Student: The target is UPF0102 protein DEO39_01935, from a Clostridiales bacterium.

Target sequence: MTRNQDIGKHSEEYVAQYLERRGARILARNYSVHNVGEIDIICVYKEKILVIEVKSRDFRTRYGTPEESVTKSKQQKIMRTMLDYCRENDIRLECVSYYVAGVIHDEAGRILNVQFTSFI

Starting minibinder: DVERIIELIKFFVQEAKKDGMSKDEIRAMARMFGAQLKQRFPDDPDVFRYLKRELRALFEEALAQ

Computed backbone of the complex, before any changes:
Amino acid sequence: MTRNQDIGKHSEEYVAQYLERRGARILARNYSVHNVGEIDIICVYKEKILVIEVKSRDFRTRYGTPEESVTKSKQQKIMRTMLDYCRENDIRLECVSYYVAGVIHDEAGRILNVQFTSFI
Amino acid sequence: DVERIIELIKFFVQEAKKDGMSKDEIRAMARMFGAQLKQRFPDDPDVFRYLKRELRALFEEALAQ
Repeated sequence: MTRNQDIGKHSEEYVAQYLERRGARILARNYSVHNVGEIDIICVYKEKILVIEVKSRDFRTRYGTPEESVTKSKQQKIMRTMLDYCRENDIRLECVSYYVAGVIHDEAGRILNVQFTSFI
Repeated sequence: DVERIIELIKFFVQEAKKDGMSKDEIRAMARMFGAQLKQRFPDDPDVFRYLKRELRALFEEALAQ
């Protein structure tokens, strides 16, 4: 497993714990539908279902916003995957919100900040 | 950002055709988009109505092909 893959898994775990500390309940991690797509985190927070895509960034990277790192193709795959999840779990589509969690880390991989931005 | 959302809808319609999505799946995706538009513009019903109409037109065009 590469250092970047280790950072990504650490970032996902950090985001999950961050959400739980704020009162969210994790419903699923790495939920996938074969030949459709994958969702990093699905959770419930204040009666809303949140779909979270986790993206790690080095603190030296000066991209605009985290949603720019989630391509239109990835967004479409996330939504298709969530349609399956909603069907299987009887979740109303209007209860679902989509976010990217931008995790900023330093050279050593230490997490400095996390930022949530809607991408739809 | 209305124009960005319309461009995203157009992209999803094009990909649905390429992926061979069933008509039922395309309808479900349109409903999910409609729900997202309602969440995005809760205090602007005119913008929501406009975007929902554009969404419906784009998805019905895809279903006709």

Tutor: All structures and binding changes here come from a prediction model's assessment of each variant's interface, not from measurement.

Student: The first trial is M32Q/F33L/E54K. In binder helix 2, Met32 packs against target Met79, Met82, Leu83, Leu93 and Tyr98, and Phe33 against Met79. Glu54, in helix 3, has no steady contact. Better, worse or a tie?

Tutor: Worse, by prediction, with no reliable placement on the target. Two hydrophobic contacts change together with a distant charge, so the cause is unclear.

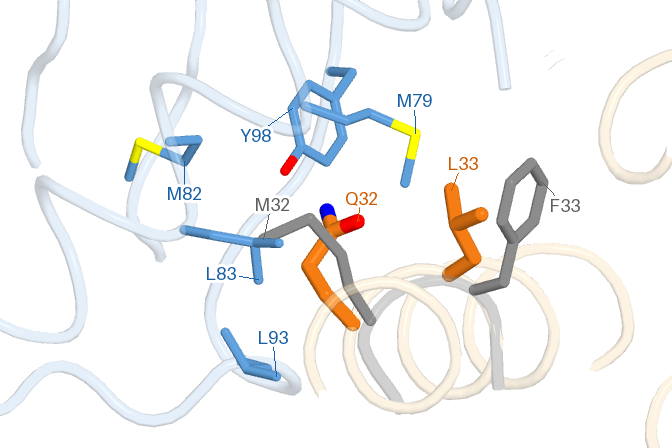
M32Q/F33L overlaid on the earlier pose near target Met79 and Tyr98, with old side chains gray, new ones orange and target residues blue. Each close-up shows one of several predicted models, with close polar atoms joined by dashes; the text counts only contacts that most of the models share.

Student: What is the expected effect of D19Q/M32F/Q39E? Besides Met32, it replaces Asp19 in helix 1, salt-bridged to target Arg80, and Gln39 in helix 2, hydrogen-bonded to target Ser97 and the Glu94 and Val96 backbone.

Tutor: It is expected to diminish binding greatly, and the pose is uncertain. Glutamine cannot form the salt bridge, phenylalanine may crowd its site, and glutamate cannot donate hydrogen bonds to backbone carbonyls.

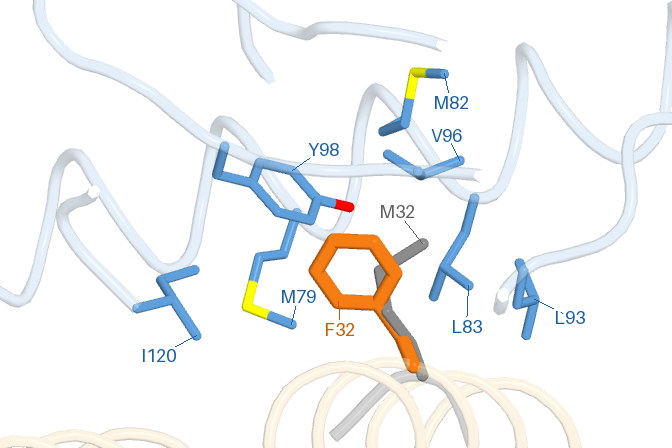
M32F overlaid on the earlier pose near target Met79, Leu83 and Tyr98.

Student: Consider F11Q/M29W/M32K. Binder Phe11 lies against target Lys72 and Ser73, Met29 against Arg80, and Met32 in its hydrophobic patch. Does this raise, lower or preserve binding?

Tutor: It lowers predicted binding sharply, leaving no trustworthy pose. Burying lysine's charge is probably costly, and tryptophan may be too bulky.

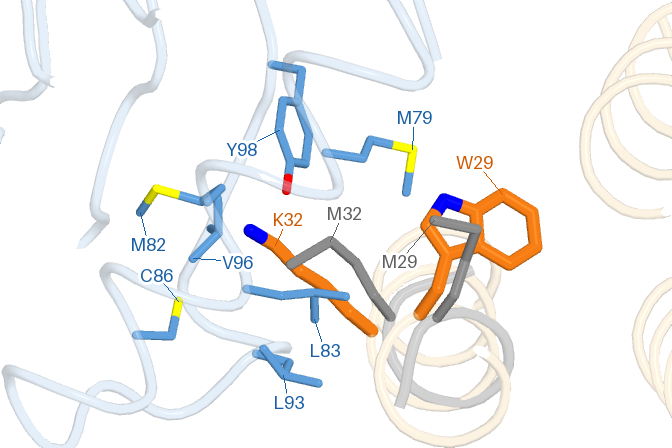
M32K/M29W overlaid on the earlier pose near target Met79, Leu83 and Tyr98.

Student: How does L8H/D19Q/M21D affect the favourability of binding? Leu8 in helix 1 touches target Lys72, while Asp19 and the loop residue Met21 both meet target Arg80.

Tutor: It goes down in the model, which cannot settle the binder's position. Trading two greasy side chains for polar ones while removing a salt bridge could explain that. The starting design remains the incumbent.

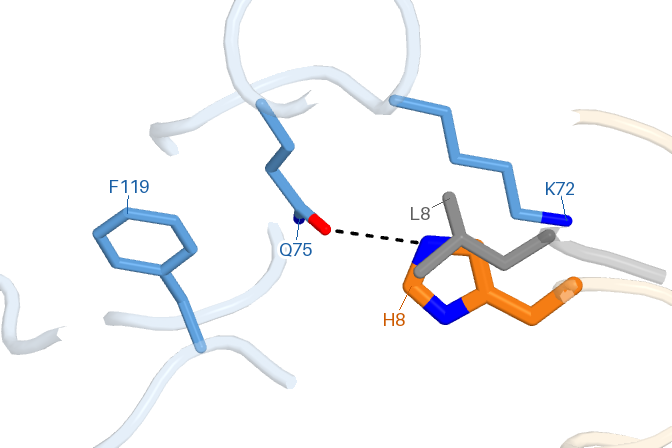
L8H beside target Lys72, Gln75 and Phe119.

Student: How would you tag F11S/F33L/A35I? Phe11 covers target Lys72 and Ser73, Phe33 meets Met79, and Ala35 in helix 2 touches Glu94.

Tutor: Predicted better, so it becomes the incumbent. Ser11 keeps target Lys72, Leu33 keeps Met79, and Ile35 reaches Leu93 as well as Glu94. Binder Leu8 also picks up target Ile120. Isoleucine's extra hydrophobic surface may help, though no substitution is isolated.

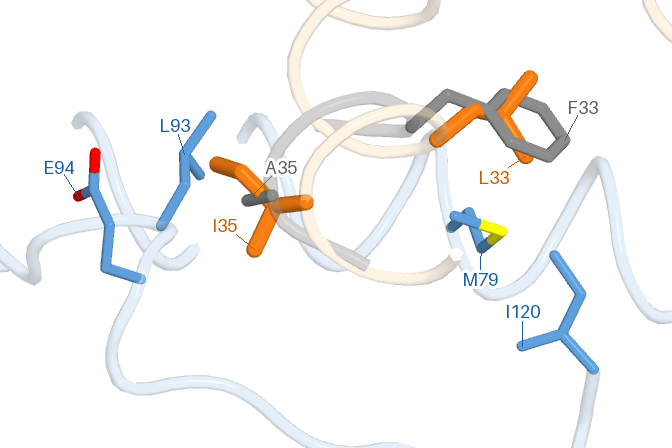
A35I/F33L beside target Met79, Leu93 and Glu94.

Student: What should I expect from E15D/M32Q/Q39K? Glu15 in helix 1 rests on target Gln76, Met32 on Met79, Leu83, Leu93 and Tyr98, and Gln39 bonds to Ser97 and the Glu94 backbone.

Tutor: Enhanced binding is expected, and all three carry forward. Asp15 keeps target Gln76. Gln32 retains the packing and adds hydrogen bonds to Tyr98 and the Met79 backbone, which plausibly pay for burying its amide. Lys39 keeps both bonds and adds the Val96 backbone, while Leu8 loses Ile120. M32Q and F33L both appeared in the first trial, so that setback probably reflects E54K or their different surroundings.

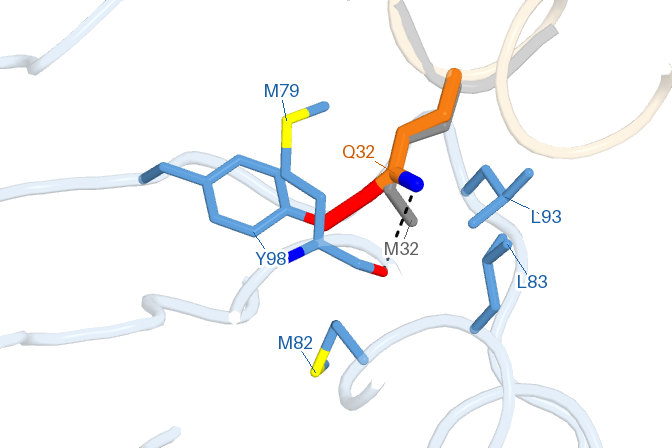
M32Q among target Met79, Leu83, Leu93 and Tyr98.

Student: Consider E7L/D19S/R31E. Binder Glu7 grazes target Lys72, Asp19 pairs with Arg80, and Arg31 in helix 2 now forms a salt bridge with Glu94. Which way does binding move?

Tutor: The prediction lowers it. Leu7 only brushes target Lys72, Ser19 hardly reaches Arg80, and Glu31 lies against Leu93. Losing two salt bridges is the likely reason.

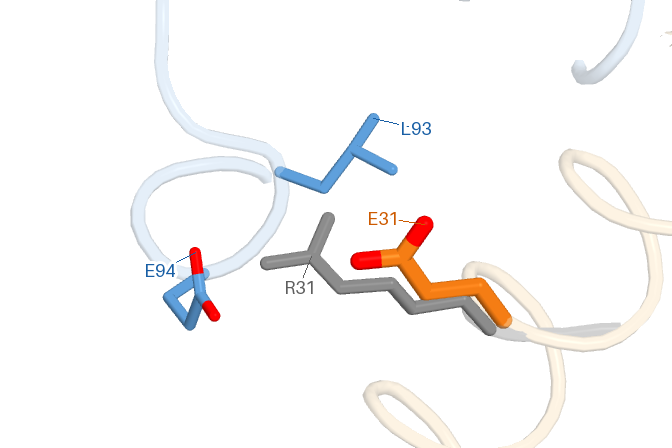
R31E beside target Leu93 and Glu94.

Student: How is favourability affected by F12V/E25A/Q32G? Phe12 in helix 1 packs against target Gln75, Gln76 and Met79, binder Glu25 pairs with Arg80, and Gln32 bonds to Met79 and Tyr98.

Tutor: Computed favourability drops steeply, with no dependable pose. All three side chains shrink. Glycine in particular would leave a hole and could loosen helix 2.

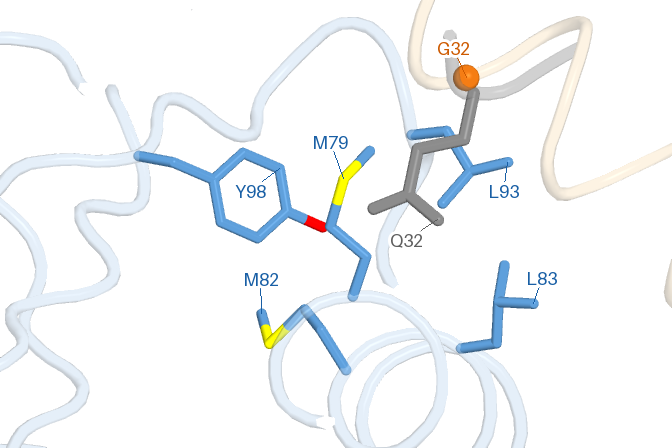
Q32G overlaid on the earlier pose near target Met79, Leu83 and Tyr98.

Student: Is D15Q/L33H/K39Q better, worse or a tie? Asp15 touches target Gln76, Leu33 touches Met79, and Lys39 bonds to Glu94, Val96 and Ser97.

Tutor: Much worse in the model, and the placement is unresolved. Glutamine at 39 made such bonds earlier, so I suspect the polar histidine against target Met79.

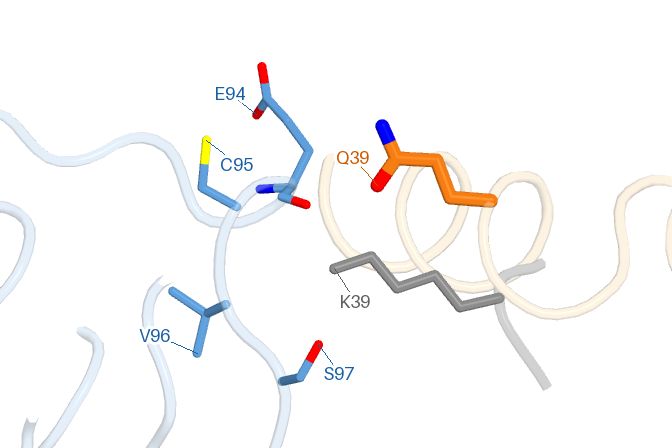
K39Q beside target Glu94, Val96 and Ser97.

Student: What is the expected effect of F12Y/L33I/R40Y? Phe12 and Leu33 share target Met79, and Arg40 in helix 2 lies against Ile120.

Tutor: Binding is expected to fall heavily, with no clear pose. Tyrosine's hydroxyl or isoleucine's branch might fit poorly near target Met79, but no contacts are available to confirm that.

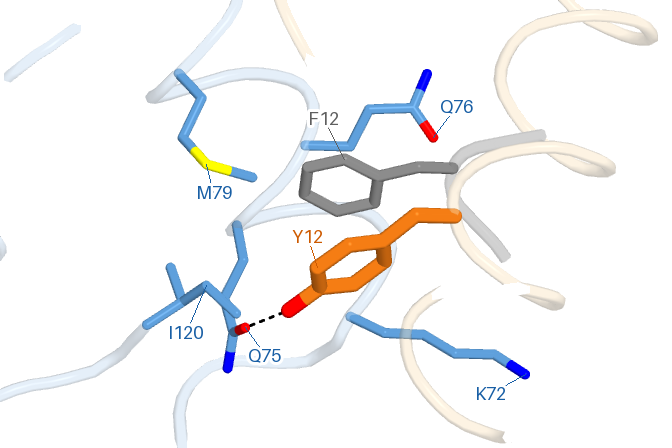
F12Y beside target Gln75, Gln76 and Met79.

Student: Consider F12S/I35L/Q36F. Besides Phe12, it replaces Ile35, on target Leu93 and Glu94, and Gln36, which bonds to the Val96 backbone and packs against Tyr98 and Ile120. Does binding rise, fall or hold?

Tutor: Predicted binding falls a long way, and the binder finds no definite position. Phenylalanine cannot supply Gln36's hydrogen bond, and serine gives up most of the nonpolar bulk at 12.

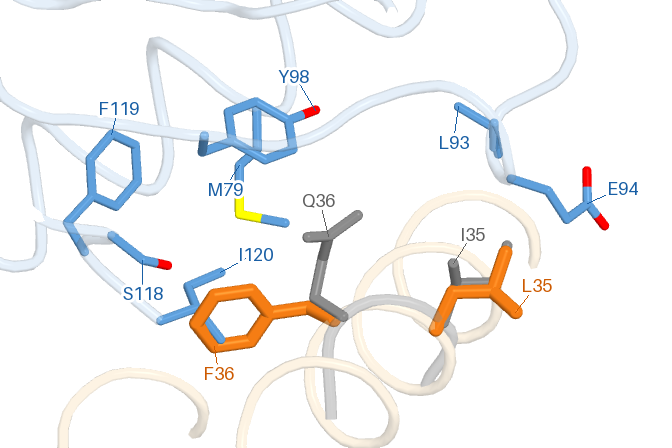
Q36F/I35L overlaid on the earlier pose near target Leu93, Tyr98 and Ile120.

Student: What happens to favourability with A28L/K38R/K52L? Ala28 in helix 2 touches target Leu83, while binder Lys38 and Lys52 have no steady partners.

Tutor: It goes up in the prediction, making this the incumbent. Leu28 spans target Leu83 and Leu93, although Gln32 gives up Leu93. Arg38 and Leu52 still make no steady contact, so better hydrophobic coverage is the simplest inference, though indirect effects remain possible.

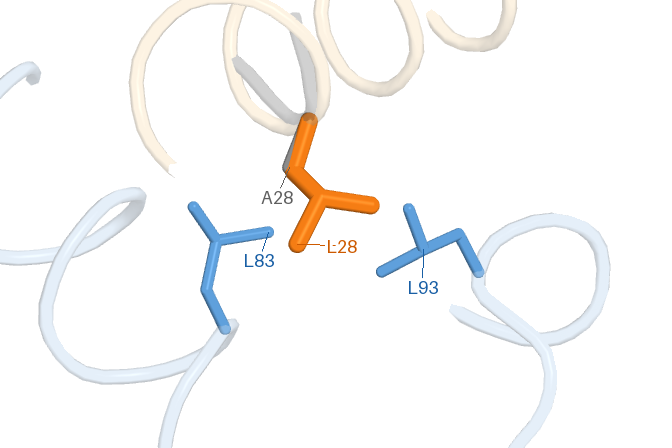
A28L beside target Leu83 and Leu93.

Student: Which tag fits L8W/L28M/K39S? Leu8 meets target Lys72 and Gln75, Leu28 covers Leu83 and Leu93, and Lys39 bonds to Glu94, Val96 and Ser97.

Tutor: Predicted far worse. Met28 keeps both leucines and Gln32 regains Leu93, but Ser39 loses all its bonds, probably being too short. Trp8 exchanges target Gln75 for Ile120. Binder Phe12 loses Gln75, Asp15 loses Gln76 and Asp19 loses Arg80, suggesting that the large ring displaces helix 1.

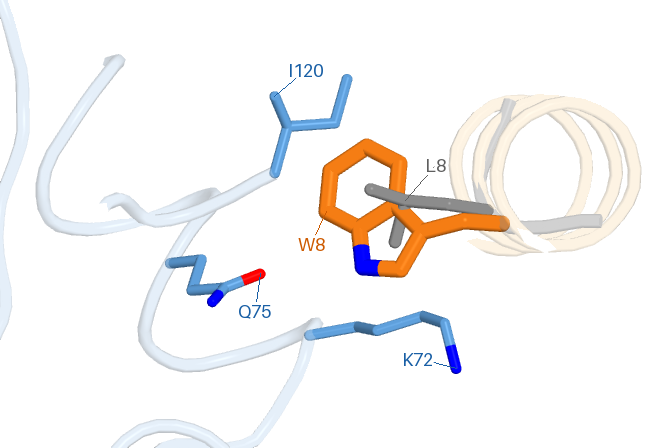
L8W near target Lys72, Gln75 and Ile120, with the old binder overlaid on the new pose.

Student: And the expected effect of F12T/L37K/K39Y? Phe12 sits on the target helix around Gln76, Leu37 grazes target Ile120, and Lys39 has its three bonding partners.

Tutor: Much weaker binding is expected, without a credible pose. Tyrosine probably cannot reproduce lysine's bonds, and the other two substitutions remove hydrophobic surface.

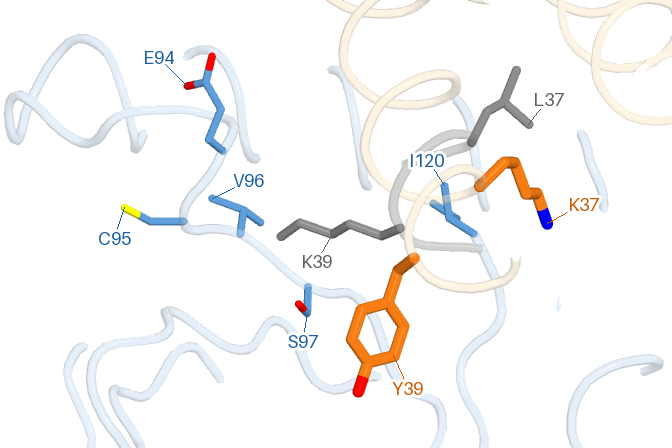
K39Y/L37K near target Glu94, Val96, Ser97 and Ile120.

Student: Consider D19M/L28F/I35E. Asp19 pairs with target Arg80, Leu28 contacts Leu83 and Leu93, and Ile35 contacts Leu93 and Glu94. Is binding raised, lowered or preserved?

Tutor: Greatly lowered in the model, with the docking left in doubt. Methionine forfeits the salt bridge, and Glu35 would put a negative charge beside target Glu94.

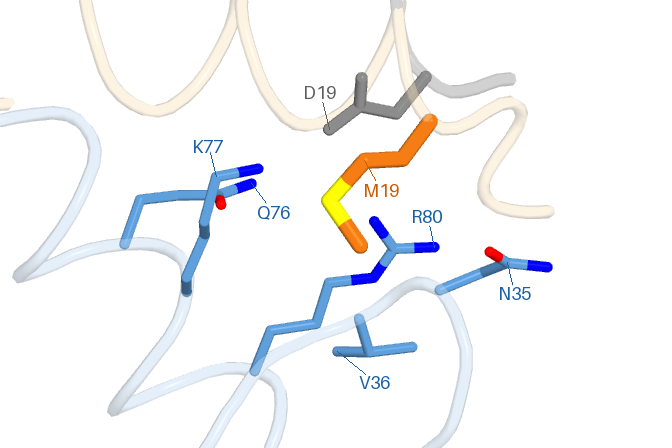
D19M overlaid on the earlier pose near target Gln76, Lys77 and Arg80.

Student: How does favourability respond to F12I/V13A/A16S, all in helix 1? Phe12 touches target Gln75, Gln76 and Met79, Val13 has no steady contact, and Ala16 just brushes Gln76.

Tutor: Predicted favourability goes up, and this takes over as incumbent. Ile12 contacts only target Gln76, and Ala13 has no steady partner. Ser16 and Asp19 now both hydrogen-bond to Gln76, and binder Arg4 bonds to the Phe119 backbone, while Glu25 loses Arg80. The smaller residue at 12 may let these bonds form. Valine, serine and threonine there appeared in poor variants, but alongside other disruptive substitutions.

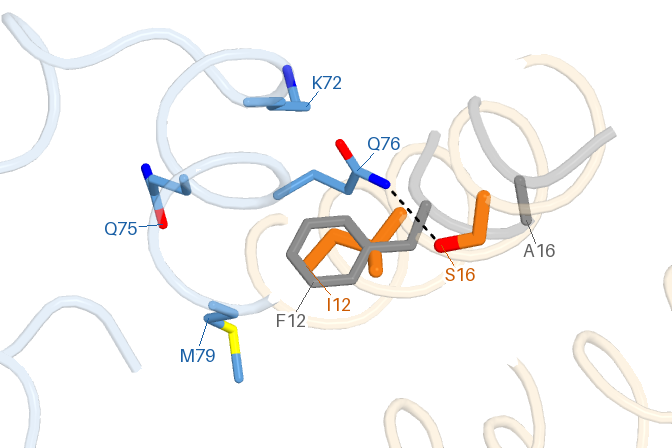
F12I/A16S beside target Gln75, Gln76 and Met79.

Student: Better, worse or a tie for R4L/D15N/Q32Y? Arg4 bonds to the target's Phe119 backbone, Asp15 touches Gln76, and Gln32 bonds to Met79 and Tyr98 beside Leu83.

Tutor: Far worse by prediction, with no reliable pose. Leucine cannot make arginine's bond, and tyrosine may be too large at 32, as phenylalanine may have been.

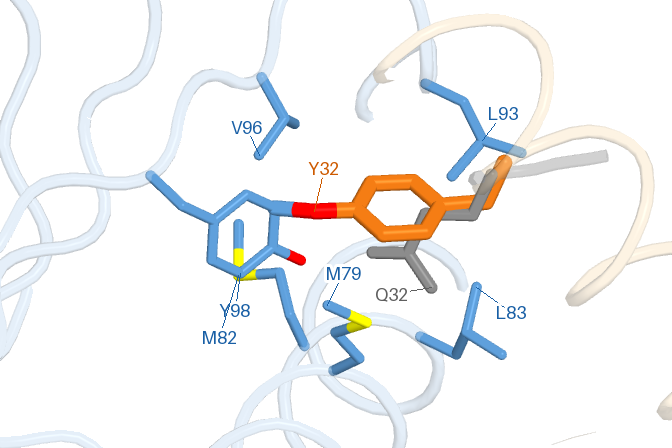
Q32Y among target Met79, Leu83 and Tyr98.

Student: What is expected of R4L/S16H/L28V? Arg4 holds the target's Phe119 backbone, Ser16 bonds to Gln76, and Leu28 touches Leu83.

Tutor: It is expected to diminish binding severely, and the pose is again doubtful. Histidine may crowd target Gln76, and valine may fall short of Leu83. Both R4L variants fare badly, though neither isolates it.

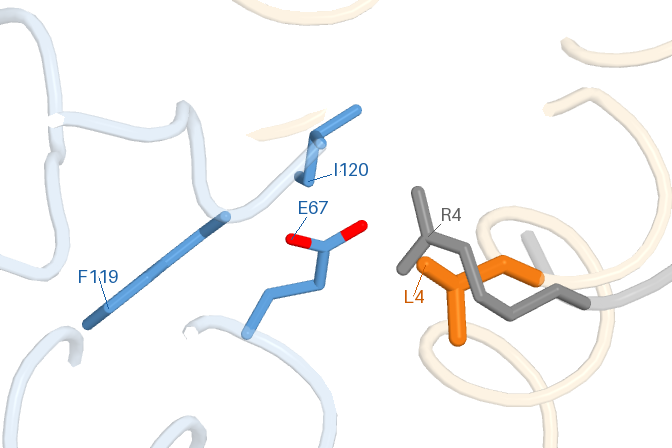
R4L overlaid on the earlier pose near target Glu67, Phe119 and Ile120.

Student: Which design is best overall?

Tutor: The incumbent carrying F11S/F12I/V13A/E15D/A16S/A28L/M32Q/F33L/A35I/K38R/Q39K/K52L. It is predicted to bind far better than the start, with a confidently modelled interface.

Final sequence: DVERIIELIKSIAQDSKKDGMSKDEIRLMARQLGIQLRKRFPDDPDVFRYLLRELRALFEEALAQ

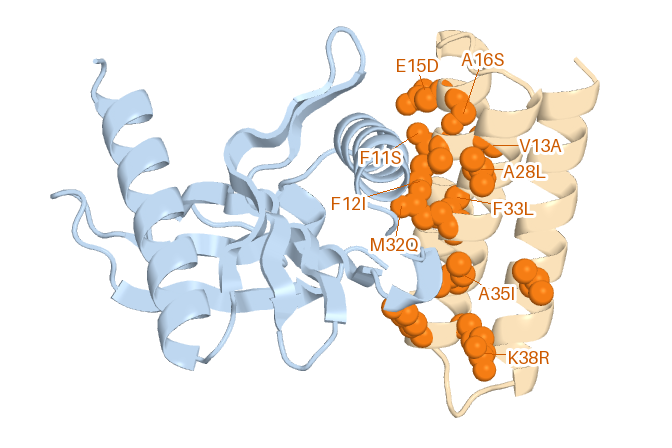
The final complex, with the target pale blue, the binder pale orange and side chains that differ from the start as orange spheres.

Student: What does this target want from a binder?

Tutor: The predictions favor two helices that combine moderate-sized hydrophobic residues with well-placed polar ones, though substitutions always came in groups, so individual roles are inferred.

On binder helix 2, Leu28, Met29, Leu33 and Ile35 cover target Met79, Leu83 and Leu93. Gln32 packs into that patch while bonding to Tyr98 and the Met79 backbone. Gln36 and Lys39 supply long hydrogen-bond donors for the target's Glu94 to Ser97 stretch, and Arg31 pairs with Glu94.

On helix 1, Leu8 and Ser11 meet target Lys72, while Ile12, Asp15 and a small, hydrogen-bonding Ser16 surround Gln76. Asp19 bonds to Gln76 and pairs with Arg80, which binder Met21 also covers. Arg4 and Arg40 hold the backbone of the target's terminal Phe119 and Ile120.

The predictions argue against tryptophan at binder position 8, aromatic rings, lysine or glycine at 32, acids facing target Glu94, and giving up Asp19's charge or the hydrogen bonds at 4, 36 and 39.